# Fitting a nanobody to a helical protein from Snodgrassella

How can a binder cover exposed hydrophobic side chains while accommodating the charged and polar groups around them? That is the problem posed by the target, a cytoplasmic protein from Snodgrassella, possibly represented here by a single domain. Its largely helical site mixes phenylalanine, leucine and methionine with arginines and acidic residues.

Target sequence: MIKDPKIAEEVKDLMFKITNELNESLFKVRDCCPQDEFNAYRRVVGHIMSEMFDFLAPLFHEHPELKPKEWD

Starting nanobody: QVQLVESGGGLVQPGGSLRLSCAASGRDSDLDDIFAMAWFRQAPGQGLEAVATIYFGRGLTYYADSVKGRFTISRDNSKNTLYLQMNSLRAEDTAVYYCAARRFFNPFSRYWGQGTLVTVSS

Folding the sequences together gives this model.
Amino acid sequence: MIKDPKIAEEVKDLMFKITNELNESLFKVRDCCPQDEFNAYRRVVGHIMSEMFDFLAPLFHEHPELKPKEWD
Amino acid sequence: QVQLVESGGGLVQPGGSLRLSCAASGRDSDLDDIFAMAWFRQAPGQGLEAVATIYFGRGLTYYADSVKGRFTISRDNSKNTLYLQMNSLRAEDTAVYYCAARRFFNPFSRYWGQGTLVTVSS
């Protein structure tokens, strides 16, 4: 677990940025690509977000001040 | 839209077991947007507590310290149903239990069910 609160914040900020960018790409693929391509991409993004959020949950336990209100 | 409906609550003695269910319903495309589900609880006069979370994909799970070793979260993707197996129940587990889900497009927010009451008492 990352103990340094400054480094933990940097990692959290990176993972939130990635989540936002993946979410933007989901809108684009949904709107511009066939349904089967969107379904396949959505499954990949789901794995990525699941891994990131599984990491973030204990990070916020260690650093509760970094947890956004929406998290819960 | 996705609707979540909890069931399986009731009265149980200390040391007993219950299994809660949460049925997710809606269009298949909306259900396919769910990537995580969780159980929360709220005891009388208390705040909302996260109990257990399951992330879709590899099925990774997370538990509150207060329930580790006693509760097991699981799901059946073919039935769009989330479960919470609660063993070795204590009076402190008395609460309304809520099912929640995270969806793509708004991943930091949750959809909520209406809750099911669990009472642990002699």

All structures and binding effects here are computed, and none is measured. Residues are numbered sequentially along each chain, without an antibody numbering scheme.

At the start, the binder's CDR3 loop lays Phe104, Phe105, Pro107 and Phe108 across the hydrophobic surface. In CDR1, Asp32 and Asp33 form salt bridges with target Arg42, while CDR2 meets the stretch around target Ser50, Glu51 and Asp54. Each variant is made from the running best and compared with it.

## Variant 1

What happens with L60N in CDR2 and F105M in CDR3?

Prediction: Modelled affinity decreases, and the starting design remains the running best. Binder Leu60 rests against target Asp54, and Phe105 against target Leu26, Phe27 and Phe38. Methionine may fill that aromatic patch less well than a ring, but the variant has no reliable pose, and either replacement could be responsible.

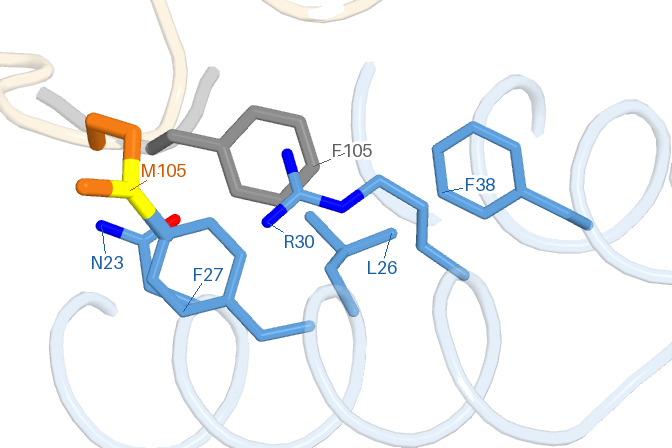
F105M is shown with the old side chain in gray, the new one in orange, and target residues including Leu26, Phe27 and Phe38 in blue. These views use one predicted model apiece and draw its polar contacts as dashes; the text goes by what most predictions agree on, which may be fewer bonds.

## Variant 2

How do Y55S and G57H, both in CDR2, affect binding?

Prediction: The pair is expected to help and is carried forward. Binder Tyr55 lies against target Ser50, Phe53 and Asp54, whereas serine only grazes Ser50 and Asp54. Meanwhile, His57 settles onto target Gly46 and His47, where glycine hardly made contact, and binder Phe35 gains a backbone hydrogen bond to target Ser50. The added histidine ring may outweigh the lost tyrosine, though this variant cannot separate them.

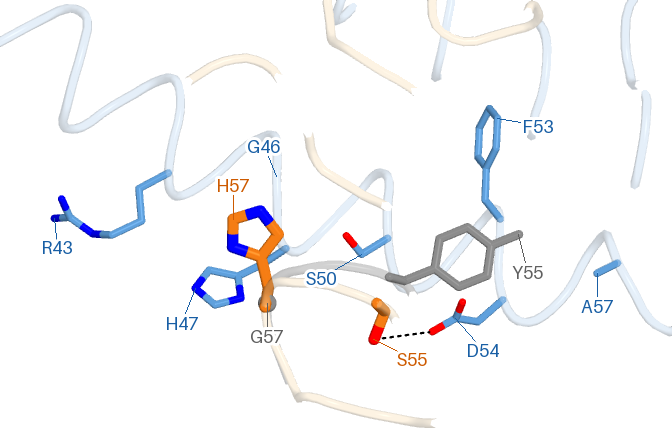
Y55S and G57H are shown with target Gly46, His47, Ser50, Phe53 and Asp54.

## Variant 3

What follows from F35R in CDR1 and F104L in CDR3?

Prediction: Computed binding is much weaker, so neither is kept. Binder Phe35 covers target Met49 and Phe53, and Phe104 sits among target Leu26, Arg42, Val45, Gly46 and Met49. The new contacts are uncertain, but arginine would bring charge to a nonpolar surface, and branched leucine may fit its space poorly.

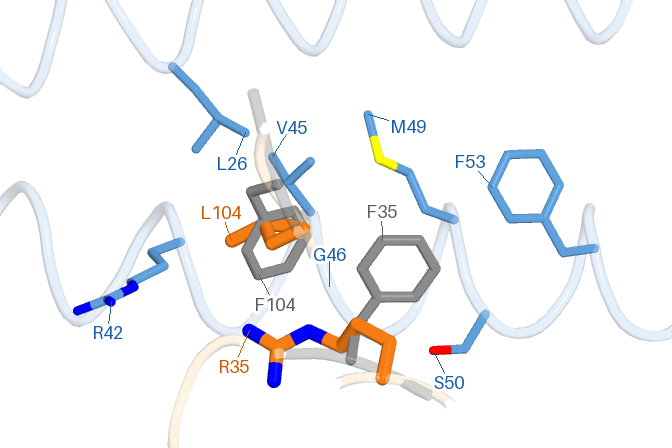
F35R and F104L appear with target Leu26, Val45, Met49 and Phe53.

## Variant 4

Do H57Q and F105S help or hurt?

Prediction: They are expected to hurt badly and are dropped. Glutamine removes the ring lying on target Gly46 and His47. Serine is probably too small and polar to replace binder Phe105 against target Leu26, Phe27, Arg30 and Phe38, although no dependable pose shows the result.

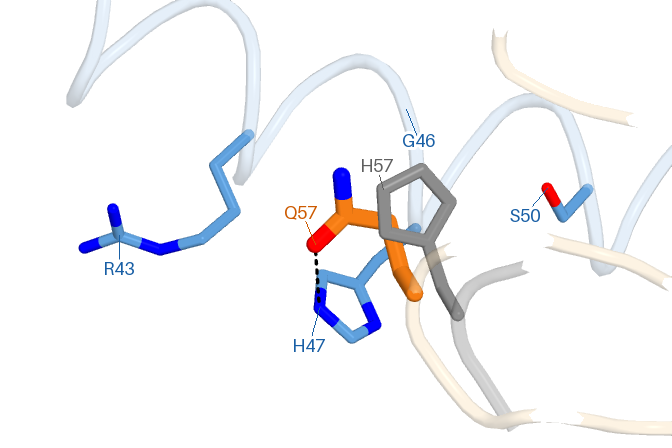
H57Q is drawn beside target Arg43, Gly46, His47 and Ser50.

## Variant 5

How does the binder fare with F35T and, in CDR3, R110D?

Prediction: It is far less likely to bind, by the model, and the running best stands. Threonine offers less surface than phenylalanine to target Met49 and Phe53. Binder Arg110 donates a hydrogen bond to the backbone of target Trp71, which an aspartate side chain cannot do. Repulsion from target Glu70 and Asp72 is also plausible, though the new geometry is unresolved.

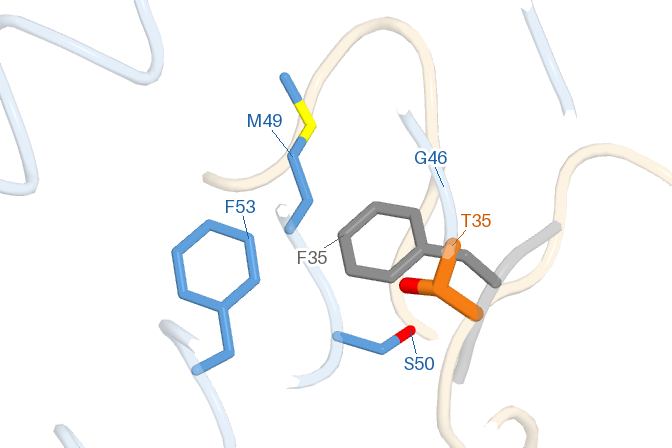
F35T is shown near target Met49, Ser50 and Phe53.

## Variant 6

What is the effect of D32G and F35Y within CDR1?

Prediction: Modelled affinity decreases sharply, and both are discarded. Glycine removes the salt bridge from binder Asp32 to target Arg42 and may loosen the loop. Tyrosine retains the ring but adds a hydroxyl, which could be costly to bury near target Met49 and Phe53. The model cannot place this variant reliably.

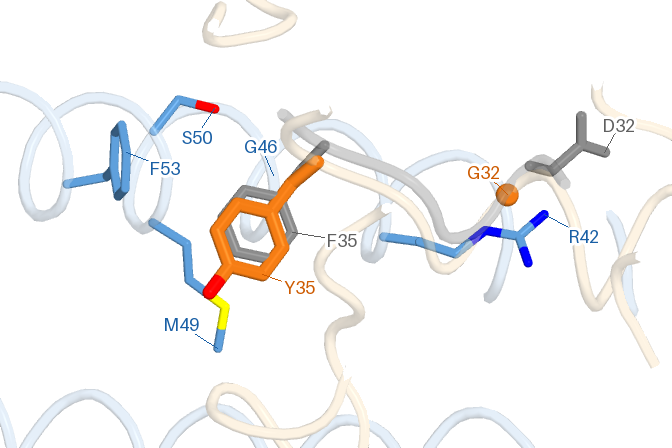
D32G and F35Y appear with target Arg42, Met49 and Phe53.

## Variant 7

What if H57G is paired with R102L in CDR3?

Prediction: The combination is predicted to be very damaging and is not retained. Glycine gives up the histidine's packing on target Gly46 and His47. Binder Arg102 lies against target Phe53 and Trp71 and hydrogen-bonds to the latter's backbone. Shorter, nonpolar leucine probably cannot do both jobs, though its placement is uncertain.

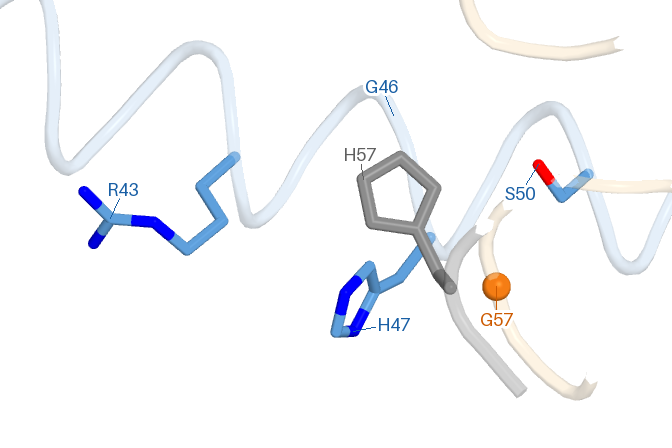
H57G is shown with target Arg43, Gly46, His47 and Ser50.

## Variant 8

What does the single CDR3 replacement S109Y do?

Prediction: Computed affinity decreases greatly, so serine stays. Binder Ser109 only brushes target Glu70, and no trustworthy pose emerges with tyrosine, so the contacts do not explain the loss. A bulky ring might crowd its neighbours or reshape the loop.

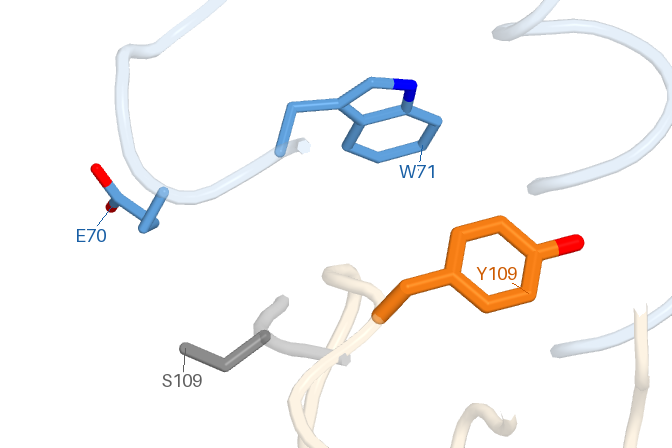
S109Y is laid onto the earlier design's pose beside target Glu70 and Trp71.

## Variant 9

How does R58T alone, in CDR2, change binding?

Prediction: Modelled affinity increases, and this becomes the running best. Binder Arg58 forms a salt bridge with target Glu51, whereas threonine simply rests against that residue. The backbone hydrogen bond from binder Phe35 to target Ser50 also disappears, so contacts alone do not account for the gain. Perhaps the salt bridge fails to repay the cost of ordering and desolvating a long arginine.

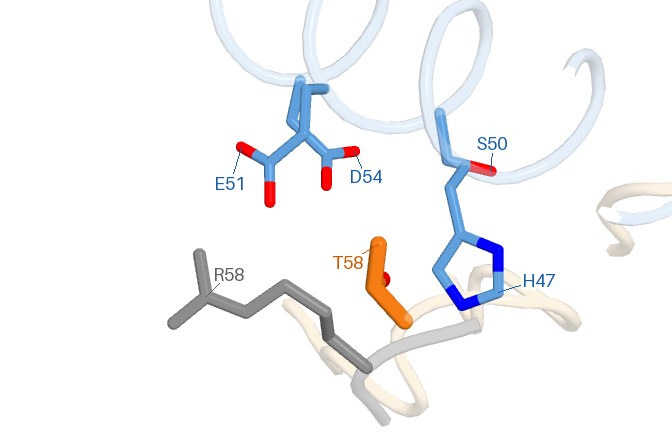
R58T is drawn with target His47, Ser50, Glu51 and Asp54.

## Variant 10

What results from F105Y and P107L in CDR3?

Prediction: Binding is predicted to be far weaker, and neither is adopted. Tyrosine would add a hydroxyl near target Leu26, Phe27 and Phe38. Binder Pro107 fits against target Thr19, Asn23, Met49 and Phe53, and leucine adds bulk while releasing proline's backbone constraint. Either could disturb the loop, whose new position is unclear.

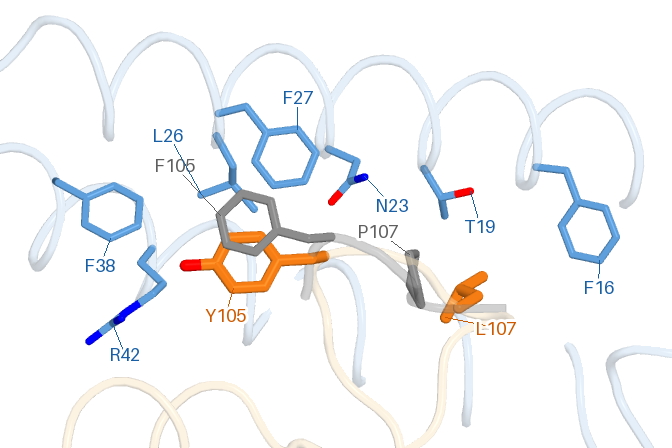
F105Y and P107L appear with target Thr19, Asn23, Leu26, Phe27 and Phe38.

## Variant 11

How do F104Y and F108Q fare in the same loop?

Prediction: They are expected to hurt severely, leaving the running best unchanged. Binder Phe108 touches target Phe16, Thr19, Asn20 and Phe53, while Phe104 sits by target Val45 and Met49. Both replacements bring polar groups to largely nonpolar surroundings, a plausible penalty that lacks a firm pose to support it.

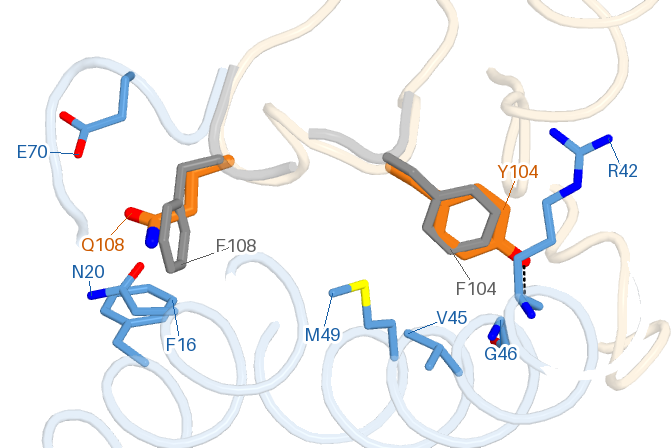
F104Y and F108Q are shown with target Phe16, Asn20, Val45 and Met49.

## Variant 12

What do H57G and R102L do now that the binder carries Thr58?

Prediction: Again they are predicted to be very damaging and are set aside. In the running best, His57 also reaches target Arg43 and makes a backbone hydrogen bond to His47, while binder Arg102 still holds target Phe53 and Trp71. The variant finds no convincing pose, suggesting that Thr58 cannot compensate for losing both side chains.

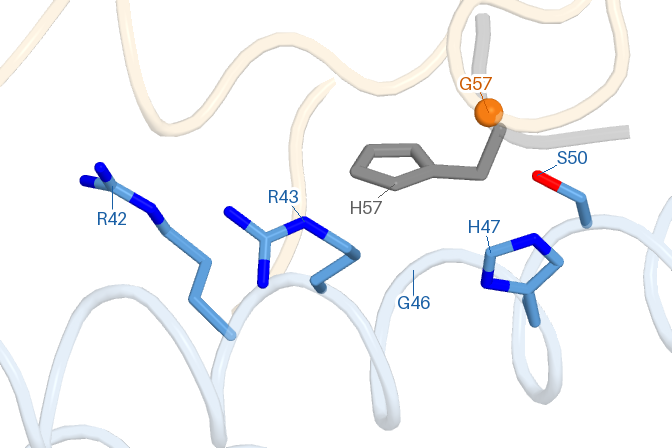
H57G is overlaid on the earlier design's pose near target Arg43, Gly46 and His47.

## Variant 13

What happens when CDR3 takes F104M and R110K?

Prediction: Computed binding is stronger, and both are carried forward. Methionine meets the same target residues as phenylalanine (Leu26, Arg42, Val45, Gly46 and Met49), and lysine preserves the hydrogen bond to the target Trp71 backbone.

Elsewhere, binder Ser29, Phe35 and His57 gain hydrogen bonds involving backbone atoms with target Arg42, Ser50 and Gly46, respectively, although His57 leaves target Arg43. Flexible methionine may let the interface settle, but the credit belongs to the pair.

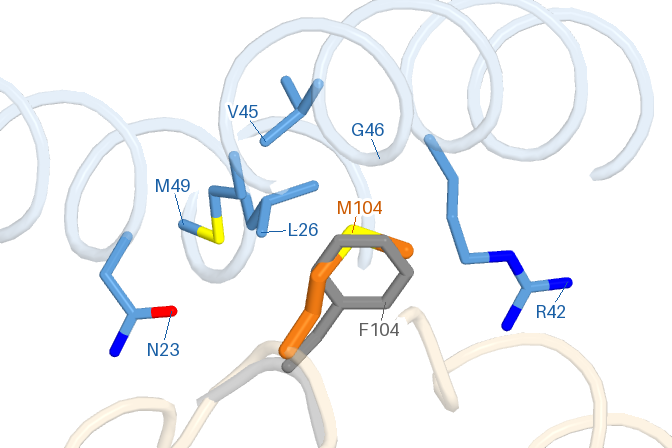
F104M is drawn among target Leu26, Arg42, Val45, Gly46 and Met49.

## Variant 14

Which way do H57D and M104V move affinity?

Prediction: Modelled affinity decreases steeply, and neither is kept. Aspartate still touches target His47 but loses histidine's packing on Gly46 and its hydrogen bonds to Gly46 and Ser50. Shorter, branched valine also misses target Gly46.

The surroundings shift too. Binder Phe35 moves against target Gly46 and Ser50, binder Asn106 takes over from Phe105 in bonding to target Asn23, and binder Ser29 loses its bond to target Arg42. This rearrangement apparently cannot make up for the losses.

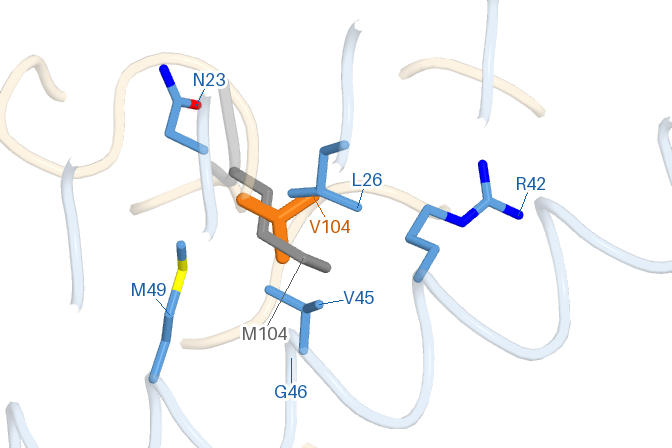
M104V appears with target Leu26, Val45, Gly46 and Met49.

## Variant 15

What comes of D33Q in CDR1 together with M104H?

Prediction: By the model, this variant is much less likely to bind, and it is dropped. Neutral glutamine cannot reproduce the salt bridge from binder Asp33 to target Arg42. Histidine would put a polar ring near target Leu26, Val45 and Met49. Either may contribute, since the new arrangement is undetermined.

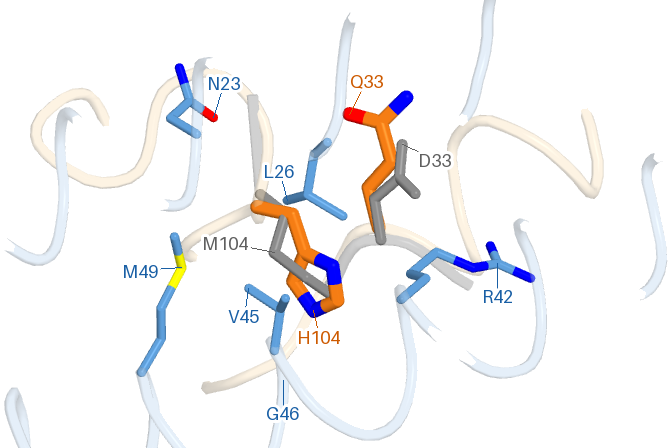
D33Q and M104H are shown with target Leu26, Arg42, Val45 and Met49.

## Variant 16

How does the binder respond to S55Y and K110Y?

Prediction: The pair is predicted to be advantageous and joins the running best. Binder Ser55 by now hydrogen-bonds to target Ser50 and Asp54. The restored tyrosine lies against both, reaches Phe53 and bonds to its backbone. Binder Tyr110 exchanges lysine's hydrogen bond to target Trp71 for packing against Asp72.

Binder Phe108 also reaches target Trp71, and His57 trades its bonds to target Gly46 and Ser50 for contact with Arg43 and a backbone bond to His47. Binder Phe35 loses its bond to target Ser50. Broader packing may outweigh the lost hydrogen bonds, though neither tyrosine is tested alone.

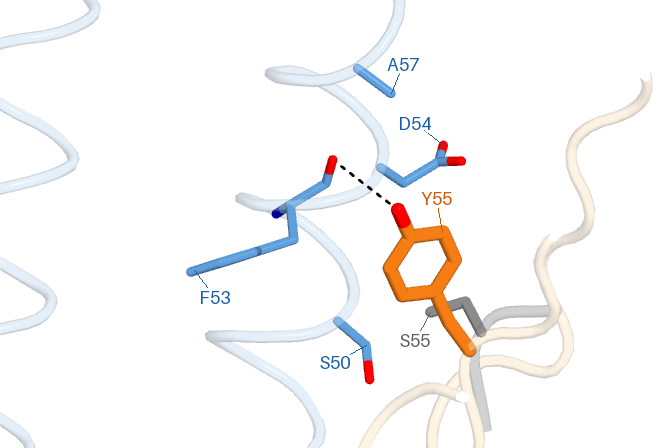
S55Y is drawn beside target Ser50, Phe53, Asp54 and Ala57.

## Variant 17

What is the outcome of D33Y with P107L?

Prediction: Computed binding is far weaker, so both are discarded. Tyrosine removes a charge paired with target Arg42, and leucine replaces the compact proline against target Thr19, Asn23 and Met49. With no reliable pose, lost charge pairing and altered loop shape both remain possible causes.

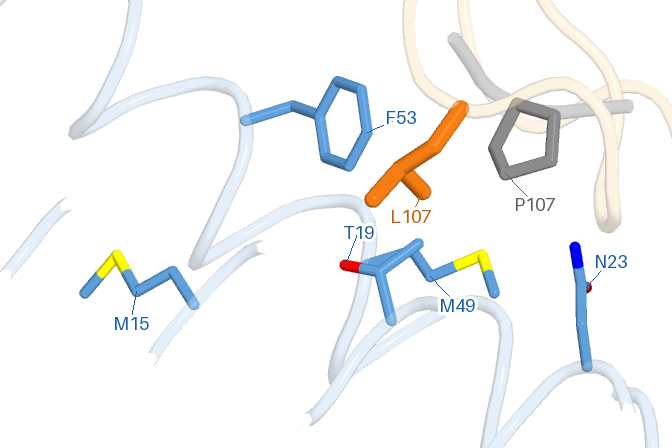
P107L is laid onto the earlier design's pose near target Thr19, Asn23 and Met49.

## Variant 18

What does H57G do by itself?

Prediction: Modelled affinity decreases, and histidine stays. Glycine makes backbone hydrogen bonds to target His47 and Ser50, and binder Phe35 regains its bond to Ser50. However, the histidine's packing against target Arg43, Gly46 and His47 is gone. This isolated replacement suggests that covering the helix is worth more here than the added hydrogen bonds.

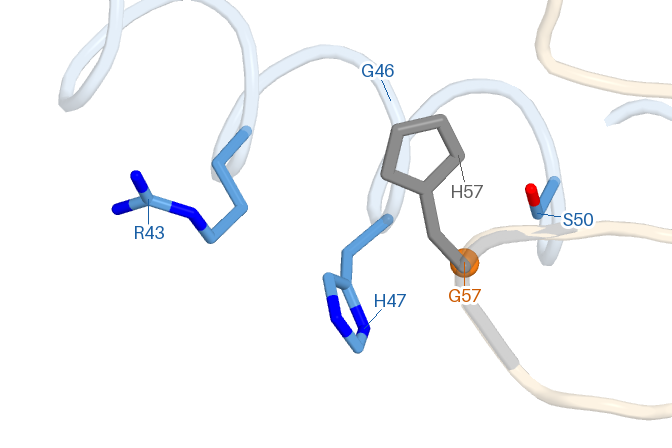
H57G appears beside target Arg43, Gly46, His47 and Ser50.

## What this target wants from a binder

Variant 16 is the overall best, with much stronger predicted binding than the start. It differs from the start by G57H, R58T, F104M and R110Y.

Final nanobody: QVQLVESGGGLVQPGGSLRLSCAASGRDSDLDDIFAMAWFRQAPGQGLEAVATIYFHTGLTYYADSVKGRFTISRDNSKNTLYLQMNSLRAEDTAVYYCAARRMFNPFSYYWGQGTLVTVSS

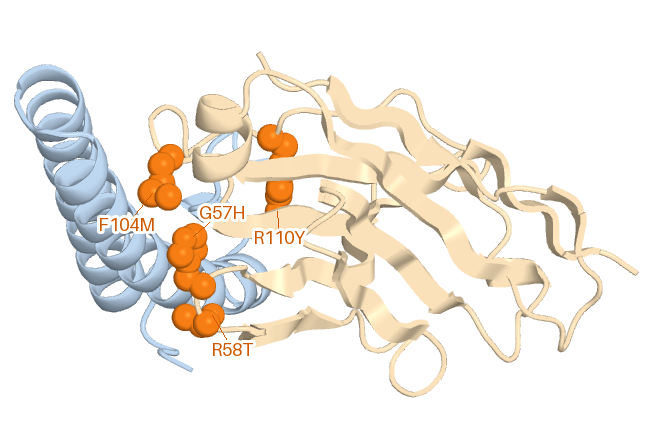
The final complex shows the target in pale blue and the binder in pale orange, with side chains that differ from the start as orange spheres.

The predictions favor a hydrophobic centre on the binder. Phe35 covers target Met49 and Phe53, Phe105 meets target Leu26, Phe27 and Phe38, and Pro107 and Phe108 lie around target Thr19. Binder position 104 accommodates phenylalanine or methionine, with methionine in the best design. At the edges, the favored designs keep acidic Asp32 and Asp33 opposite target Arg42, and the long Arg102 against target Phe53 and Trp71.

Single replacements give the clearest predicted preferences in the binder: histidine over glycine at 57, threonine over arginine at 58, and serine over tyrosine at 109. Positions 55 and 110 appear more adaptable, with tyrosines against target Phe53 and Asp72, respectively, in the best design. Binder framework residues Phe40 and Trp112 also meet Asp72.

The predictions disfavor variants that put polar groups into the hydrophobic centre, use leucine or valine at 104, replace Pro107 or Arg102 with leucine, remove the CDR1 salt bridges, or place an acid at 110. Those cautions all come from paired replacements, so the share belonging to each position remains an inference.